The target was a ferric uptake regulation protein from Bacillota, with the sequence: MAEYETKQKRILLDFLRAHPDRGFSVEELYSALCEAGPIEQVPGKSTIYRFIPKLVSEGLVKRFSGEHGRQFAYQIVSCDHCDAHLHLKCTACGGLYHMDHAVSERIMNEVLSRSNFSLDEKETVLFGVCNGCKERRKE

The starting binder was a nanobody (VHH), with the sequence: QVQLQESGGGLVQAGGSLRLSCAASGNTFSLFGMGWYRQAPGKEREFVAAIDSGGSTQYADSVKGRFTISRDNAKNTVYLQMNSLKPEDTAVYYCASEQTDYWGQGTQVTVSS

A model of the two together, with the target as the first chain:
């Protein structure tokens, strides 16, 4: 049981790490896993639904609302030594970036002081267009 | 091959309790992990609770302390005791067999305010 669960978690993480610029709903993740590899090694949907909240709570995966529906999307956090509180998602390339820790703290403190609102860092993702994509759009 | 049938859903007032049952047939129940999942209209299905073949349990944060999963291997049945129900618990509740990924048809739970 523990060995089976460890293998299934690793398969899920390895797949997410192979797609750092894309978010997946659970349904999309299952379908993509079925297409990518041997079907007998694909975690079942029940297993994915159970593991995903753990990966989010561990900070390995970020949850946010999908662009076209009420489903949540899940995307790997591309961060080797990240301790940032807020994340940035580029709507053009799909990249998920961390904001510098000190900048994140200043923004959260400014919102608290000026708007009497405490940002929920685990649920907050800022959407925009990264400078690389902005430069490509001029072409 | 496993067939799963949920029962015990219904209408209940906030603060009330319900006990859901999931009967398994056509397989050796004691060899599988079992879980409860729920889906509210227009929302993604979410994990609620799981129990492995050895009896170890896992709960979603939203239900910890209110819900209890248990199993009776002699009856091939898994239970979900739901206490202190809130309107946010309103959903169709599904049971699933973890290793085989079979799912039941679901049972409706409606919690009125």
């Amino acid at each position: 049981m523990a060995e089976y669960e460890t293998k299934q978690k690793r398969i899920l993480l390895d797949f997410l790490r192979a797609h750092p610029d894309r978010g997946f709903s659970v349904e999309e993740l299952y379908s993509a896993l079925c297409e990518a590899g041997p079907i007998e090694q694909v975690p079942g949907k029940s297993t994915i639904y159970r593991f995903i909240p753990k990966l989010v709570s561990e900070g390995l995966v970020k949850r946010f609302s999908g662009e076209h529906g009420r489903q949540f999307a899940y995307q790997i956090v591309s961060c080797d030594h990240c301790d940032a509180h807020l994340h940035l998602k580029c709507t053009a390339c799909g990249g998920l970036y961390h904001m510098d820790h000190a900048v994140s703290e200043r923004i959260m403190n400014e919102v608290l002081s000026r708007s009497n609102f405490s940002l929920d860092e685990k649920e907050t993702v800022l959407f925009g267009v990264c400078n690389g994509c902005k430069e490509r759009r001029k072409e | 091959q496993v067939q799963l049938q949920e029962s015990g859903g219904g209408l209940v007032q906030a603060g009330g309790s319900l006990r859901l049952s999931c009967a398994a047939s056509g397989n050796t129940f004691s060899l599988f992990g079992m879980g409860w999942y729920r889906q509210a209209p227009g929302k993604e299905r979410e994990f609620v609770a799981a129990i492995d073949s050895g009896g170890s349990t896992q709960y979603a944060d939203s239900v910890k302390g209110r819900f209890t999963i248990s199993r009776d291997n002699a009856k091939n049945t898994v239970y979900l005791q739901m206490n202190s129900l809130k309107p946010e618990d309103t959903a169709v509740y599904y049971c699933a067999s973890e290793q085989t990924d079979y799912w039941g048809q679901g049972t409706q739970v409606t919690v009125s305010s």

The site centred on a helical stretch of the target bearing Lys45, Ser46, Tyr49 and Arg50, with the target's N-terminus nearby. The binder's framework residues Tyr37, Glu44, Arg45, Phe47 and Trp103 lay against this stretch, while Gln58 of CDR2 and Glu98 and Asp101 of CDR3 added polar contacts. Residues are numbered sequentially along each chain, not by an antibody scheme. All structures and effects described here came from computation rather than experiment.

## Candidate 1: L31I and S53D

Neither Leu31 in the binder's CDR1 nor Ser53 in its CDR2 had a lasting contact with the target. With both mutated, computed binding was essentially unchanged. The new side chains also stayed unengaged, which probably explained the indifference, and the starting design remained the current lead.

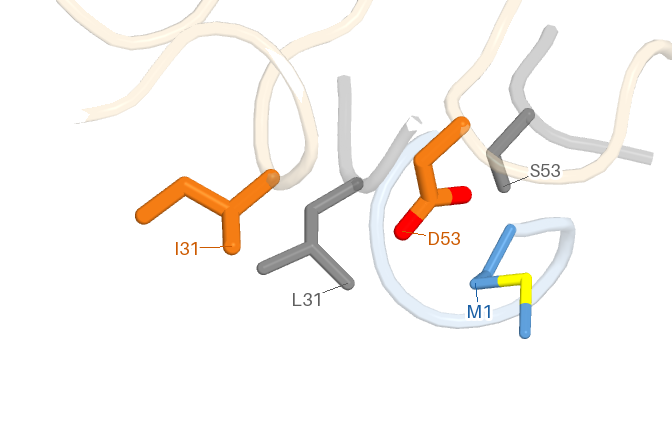
S53D and L31I are shown with target Met1, with old side chains in gray, new ones in orange and the target residue in blue. In every panel, a dashed line is a polar contact in that particular model; the text counts only contacts that most of the models share.

## Candidate 2: G54D and Q58N

In CDR2, Gly54 had no regular partner, whereas Gln58 lay against target Arg50 and hydrogen-bonded to it. The candidate was predicted to bind more weakly. It could not be placed reliably on the target, so a disturbed Arg50 contact was only a possible cause, and neither mutation could be singled out.

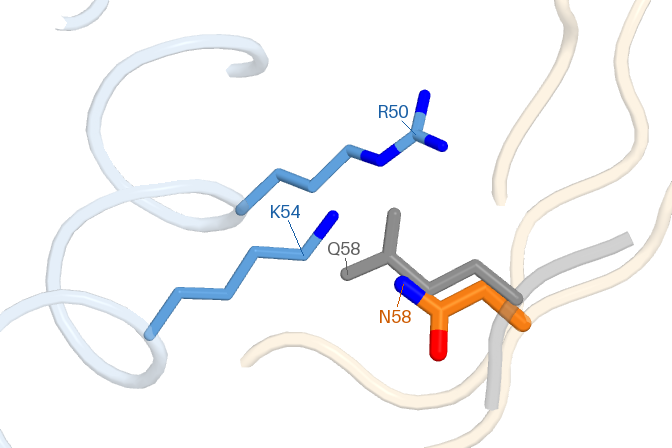
Q58N is shown with target Arg50 and Lys54.

## Candidate 3: Q99A

Gln99 of CDR3 only grazed target Tyr4. Trimming it to alanine was predicted to be harmful. The resulting binding geometry was uncertain, and so slight an original contact did not explain the loss.

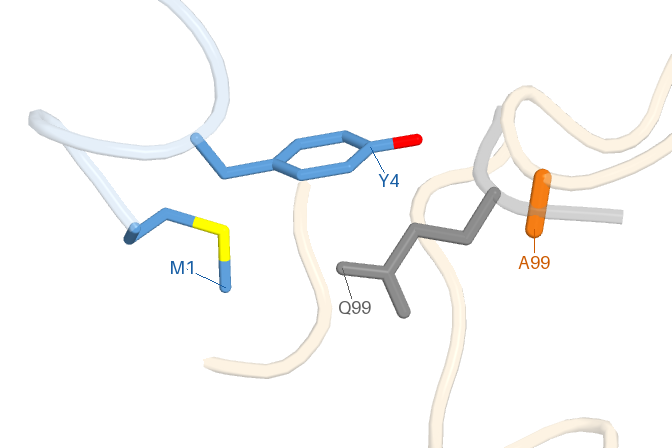
Q99A is shown with target Met1 and Tyr4.

## Candidate 4: G33A

This mutation added a methyl group at Gly33 of CDR1, which had no persistent contact with the target. Computed binding went down. No dependable model of the complex emerged, and the contacts offered no reason.

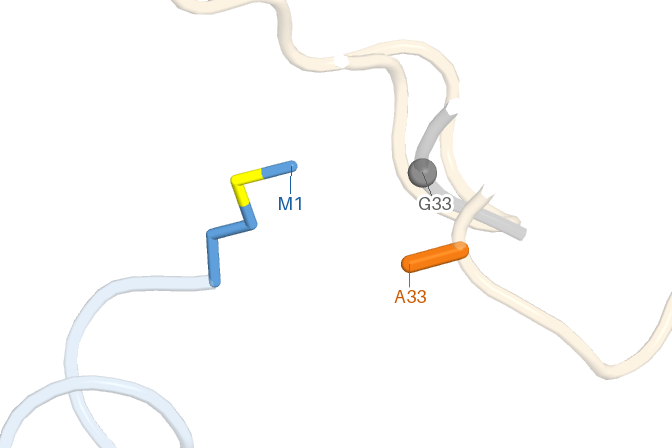
G33A is shown with target Met1.

## Candidate 5: G33W and Q99S

The binder's unengaged Gly33 became a bulky tryptophan, and Gln99, at the edge of target Tyr4, became serine. The result was expected to be a weaker binder. Its placement was unresolved, and since alanine had been unfavorable at each position, either mutation might have contributed.

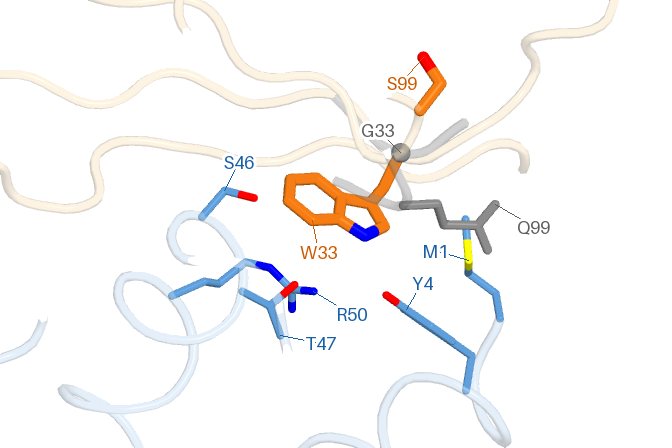
G33W and Q99S are laid onto the earlier design's pose, with target Met1, Tyr4, Ser46, Thr47 and Arg50.

## Candidate 6: D101N

Asp101 of CDR3 rested on target Gly44 and hydrogen-bonded to the backbone of target Lys45 and Ser46, as well as to the Ser46 side chain. Its replacement by a neutral amide was predicted to be harmful. The new contacts could not be assigned with confidence. A carboxylate suits the exposed backbone NH groups at the start of a helix, and asparagine, though similar in size, probably served this site less well.

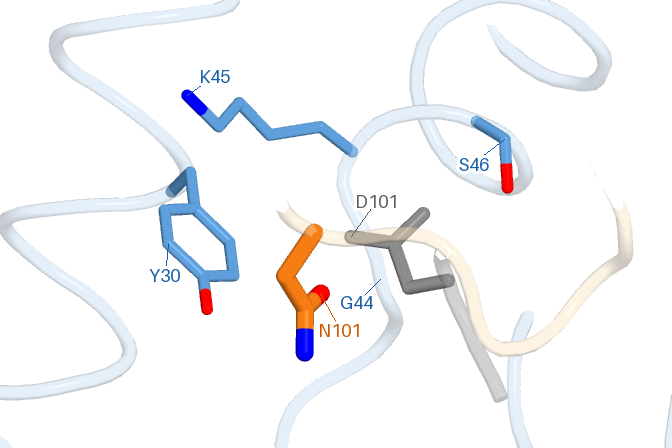
D101N is laid onto the earlier design's pose, with target Tyr30, Gly44, Lys45 and Ser46.

## Candidate 7: I51F

Ile51 of CDR2 made no sustained contact with the target. With phenylalanine there, the nanobody was predicted to bind much more tightly, and it became the current lead. Phe51 did not engage the target either, but binder Ser53 now met target Tyr4 and hydrogen-bonded to the backbone of target Met1. The ring may have repositioned CDR2 toward the target's N-terminus, a gain that came even though binder Asp52 now sat near the like-charged target Glu5.

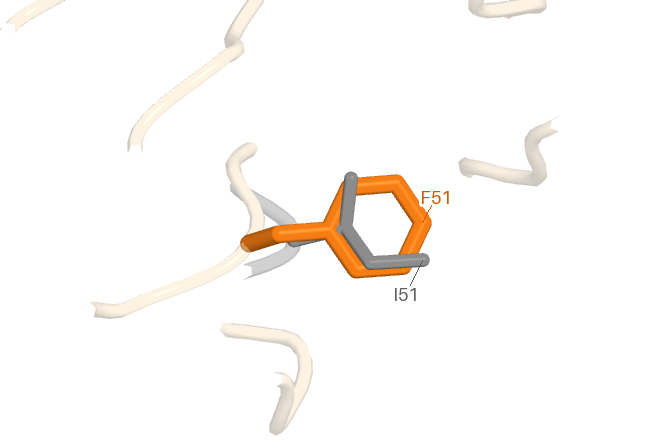
I51F is shown with no target residue near enough to be drawn.

## Candidate 8: F32L, D52S and E98D

In the current lead, Phe32 of CDR1 brushed target Met1, and Asp52 neighboured target Glu5. Glu98 of CDR3 lay across target Ser46, Thr47 and Arg50, with a hydrogen bond to the threonine and a salt bridge to the arginine. Computed binding went down sharply with the three mutations, and the complex was poorly defined. The shorter Asp98 may have fallen short of its partners, although its effect was not isolated.

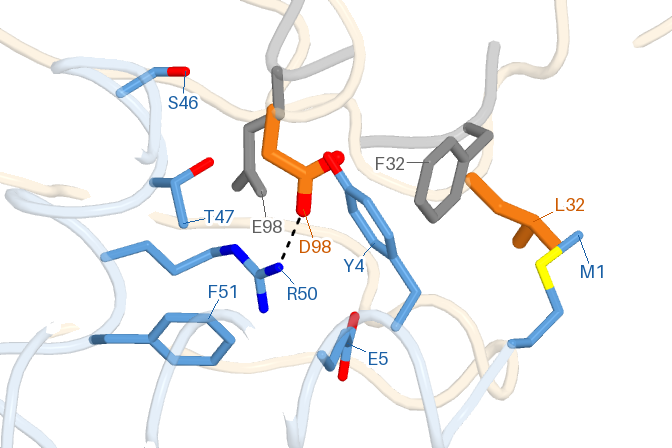
E98D and F32L are shown with target residues including Met1, Ser46, Thr47 and Arg50.

## Candidate 9: S53V

Binder Ser53 touched target Met1, Tyr4 and Glu5, hydrogen-bonding to the Met1 backbone and, through both its side chain and its backbone, to Glu5. The valine variant was predicted to bind more weakly. Val53 still touched target Met1 and Tyr4, but of the hydrogen bonds only that from its backbone to Glu5 survived. The hydroxyl thus seemed more valuable here than extra nonpolar surface.

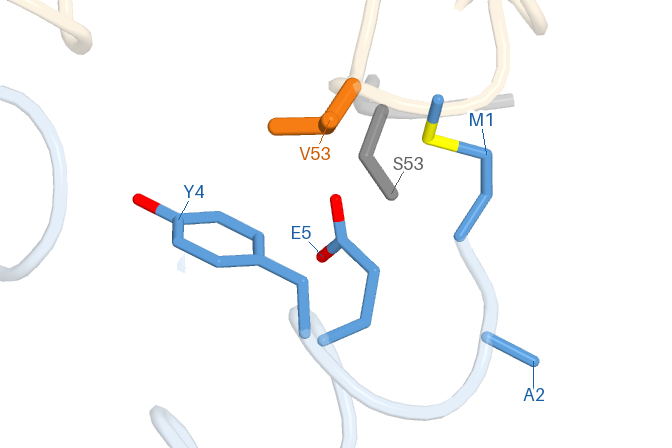
S53V is shown with target Met1, Ala2, Tyr4 and Glu5.

## Candidate 10: G54D, Q58A and T100G

Binder Gln58 lay against target Arg50 and Lys54 and hydrogen-bonded to the arginine's side chain and backbone. Binder Gly54 skimmed target Met1, and Thr100 of CDR3 had no stable partner. The combination was expected to be a much weaker binder.

None of the new residues held a contact. Binder Asp52 gained a salt bridge to target Arg50, but binder Glu98 lost its packing against that residue and its hydrogen bond to target Thr47. Removal of the polar group at position 58 was a plausible cause, though not separable from the other mutations.

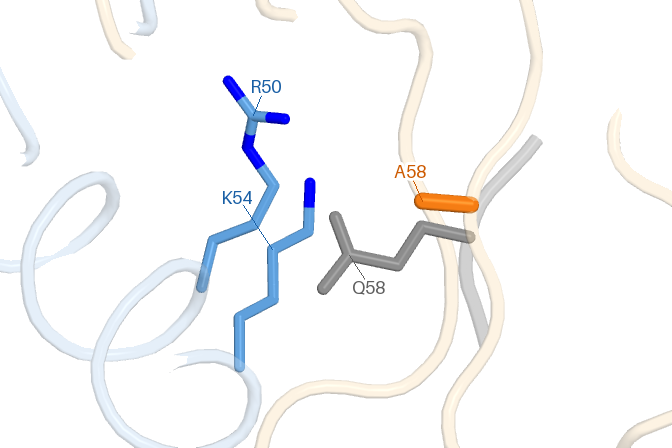
Q58A is shown with target Arg50 and Lys54.

## Candidate 11: S53N and G54F

These mutations enlarged binder Ser53, which hydrogen-bonded to target Met1 and Glu5, and Gly54, which scarcely reached Met1. Together they were predicted to be very harmful. Binder Phe54 lay against target Met1, Ala2 and Glu5, but the only hydrogen bond left at Asn53 ran from its backbone to Glu5, and binder Gln58 lost its bond to the backbone of target Arg50. Added packing apparently failed to repay the lost polar contacts.

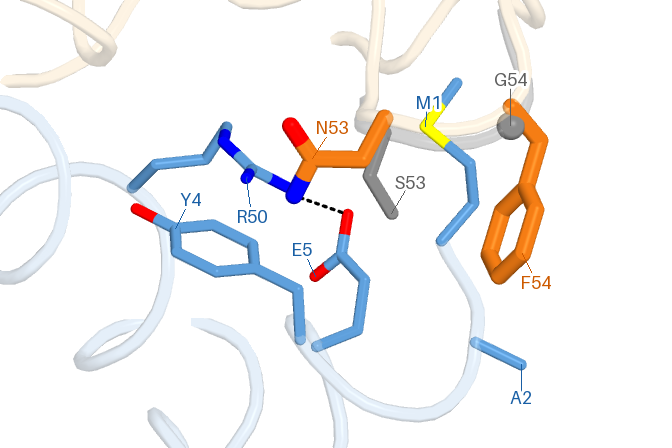
S53N and G54F are shown with target Met1, Ala2, Tyr4, Glu5 and Arg50.

## Candidate 12: D52E and D101H

Binder Asp52 sat near target Glu5, while Asp101 held the backbone of target Lys45 and Ser46. Mutating both sent computed binding far down. No trustworthy arrangement was found. Histidine probably could not replace the carboxylate at the helix start, and a longer acid at position 52 might have added repulsion.

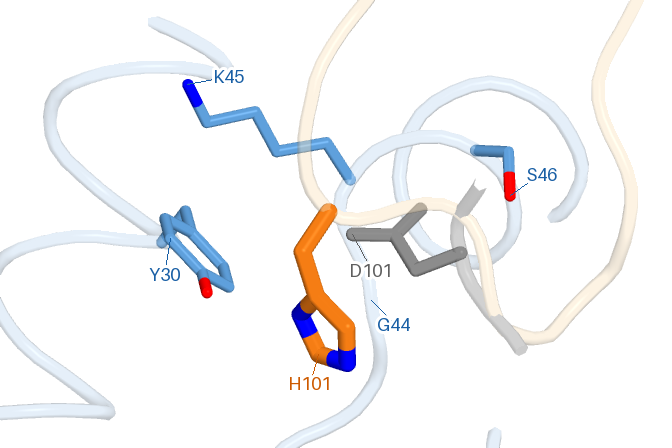
D101H is laid onto the earlier design's pose, with target Tyr30, Gly44, Lys45 and Ser46.

## Candidate 13: G33P and Q58D

Binder Gly33 still lacked a partner, and Gln58 touched target Lys54 while hydrogen-bonding to target Arg50. This candidate was predicted to bind more tightly, so both mutations joined I51F in the current lead.

Pro33 rested against target Tyr4, and Asp58 formed salt bridges with both basic residues. Binder Ser53 gave up its hydrogen bond to target Met1, and binder Trp103 its contact with target Lys45. Charge pairing and the contact between proline and an aromatic ring probably outweighed these losses, although the share of each was unknown.

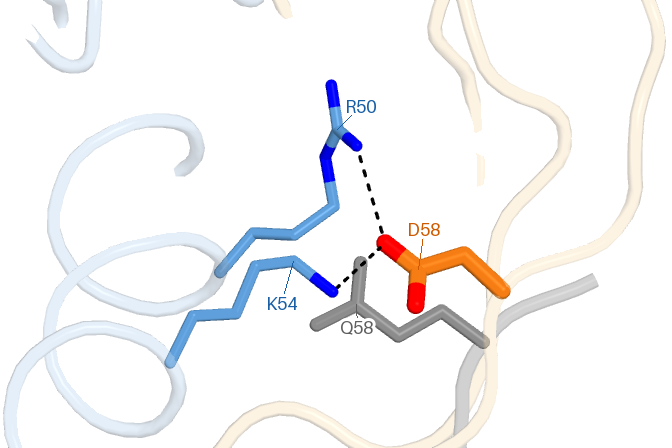
Q58D is shown with target Arg50 and Lys54.

## Candidate 14: D52K and G54S

Binder Asp52 now pressed against target Glu5 despite their like charges, and Gly54 lightly touched target Ala2. The pair of mutations was predicted to be strongly harmful. The binding geometry became uncertain, leaving the cause open. A lysine might seem to complement target Glu5, but it may also have been repelled by the nearby target Arg50.

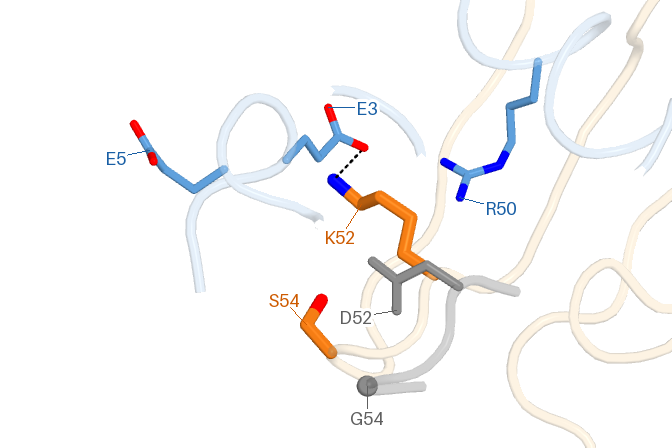
D52K and G54S are shown with target Glu3, Glu5 and Arg50.

## Candidate 15: G54A, S56T and T100G

Binder Gly54 just reached target Ala2, while Ser56 of CDR2 and Thr100 of CDR3 had no lasting contacts. Computed binding went up, and all three mutations were carried into the current lead. Contacts at these positions stayed the same, but binder Asp101 gained packing against target Lys45 and Glu98 lost its packing against target Arg50. A subtle adjustment of the loops was possible, though the contacts did not clearly account for the gain.

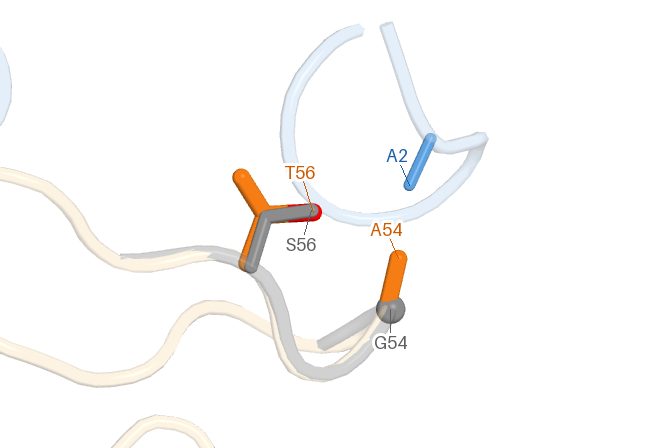
G54A and S56T are shown with target Ala2.

## Candidate 16: D52N and D101E

Binder Asp52 abutted target Glu5, and Asp101 fitted against target Gly44 and Lys45 while hydrogen-bonding to Lys45 and Ser46. The double mutant was expected to be a far weaker binder. Asn52 only grazed target Glu5 and Arg50. Glu101 kept the hydrogen bonds but no longer packed against Lys45, and binder Glu44 lost a hydrogen bond to target Tyr74. The longer acid may have shifted the binder, or the charge at position 52 may have been useful.

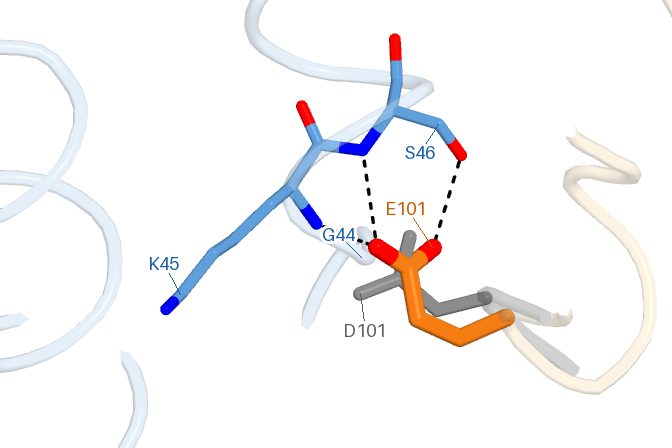
D101E is shown with target Gly44, Lys45 and Ser46.

## The final design and the target's preferences

Candidate 15 was the best overall and was predicted to bind much more tightly than the starting nanobody, through a confidently modelled interface. It carried G33P, I51F, G54A, S56T, Q58D and T100G.

Its sequence was: QVQLQESGGGLVQAGGSLRLSCAASGNTFSLFPMGWYRQAPGKEREFVAAFDSAGTTDYADSVKGRFTISRDNAKNTVYLQMNSLKPEDTAVYYCASEQGDYWGQGTQVTVSS

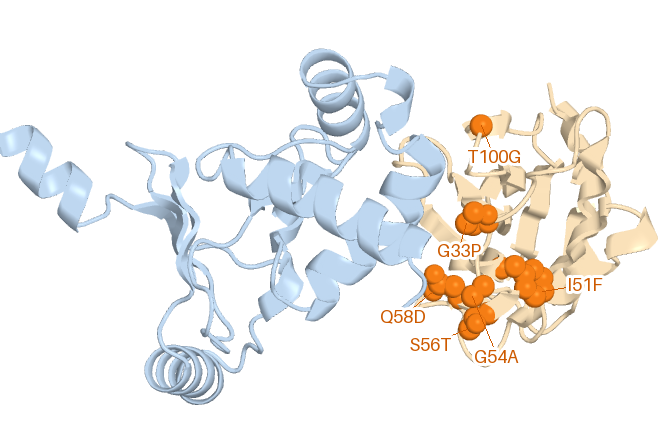
The whole final complex is shown with the target in pale blue, the binder in pale orange and the side chains that differ from the start as orange spheres.

The predictions favored a binder that offered acidic side chains to the target's basic helix. Binder Asp101 held the helix start at target Lys45 and Ser46, Glu98 engaged target Tyr4, Thr47 and Arg50, and Asp58 paired with target Arg50 and Lys54. Around them, the binder's Tyr37, Glu44, Arg45 and Trp103 surrounded target Tyr49, and Phe47 lay on target Arg50, although these framework positions were never varied. Near the target's N-terminus, the favored binder had a serine hydroxyl at position 53 for target Glu5, a proline at 33 against target Tyr4, and a phenylalanine at 51 that seemed to act indirectly.

Single mutations argued against a neutral amide at binder position 101, valine at 53, and alanine at 33 or 99. With less certainty, because mutations were combined, the predictions also disfavored enlarging Asp101, shortening Glu98, putting alanine or asparagine at 58, and putting an acidic or bulky residue at 54. They also favored keeping Asp52: despite its like-charged neighbour on the target, every candidate that replaced it was predicted to bind much more weakly.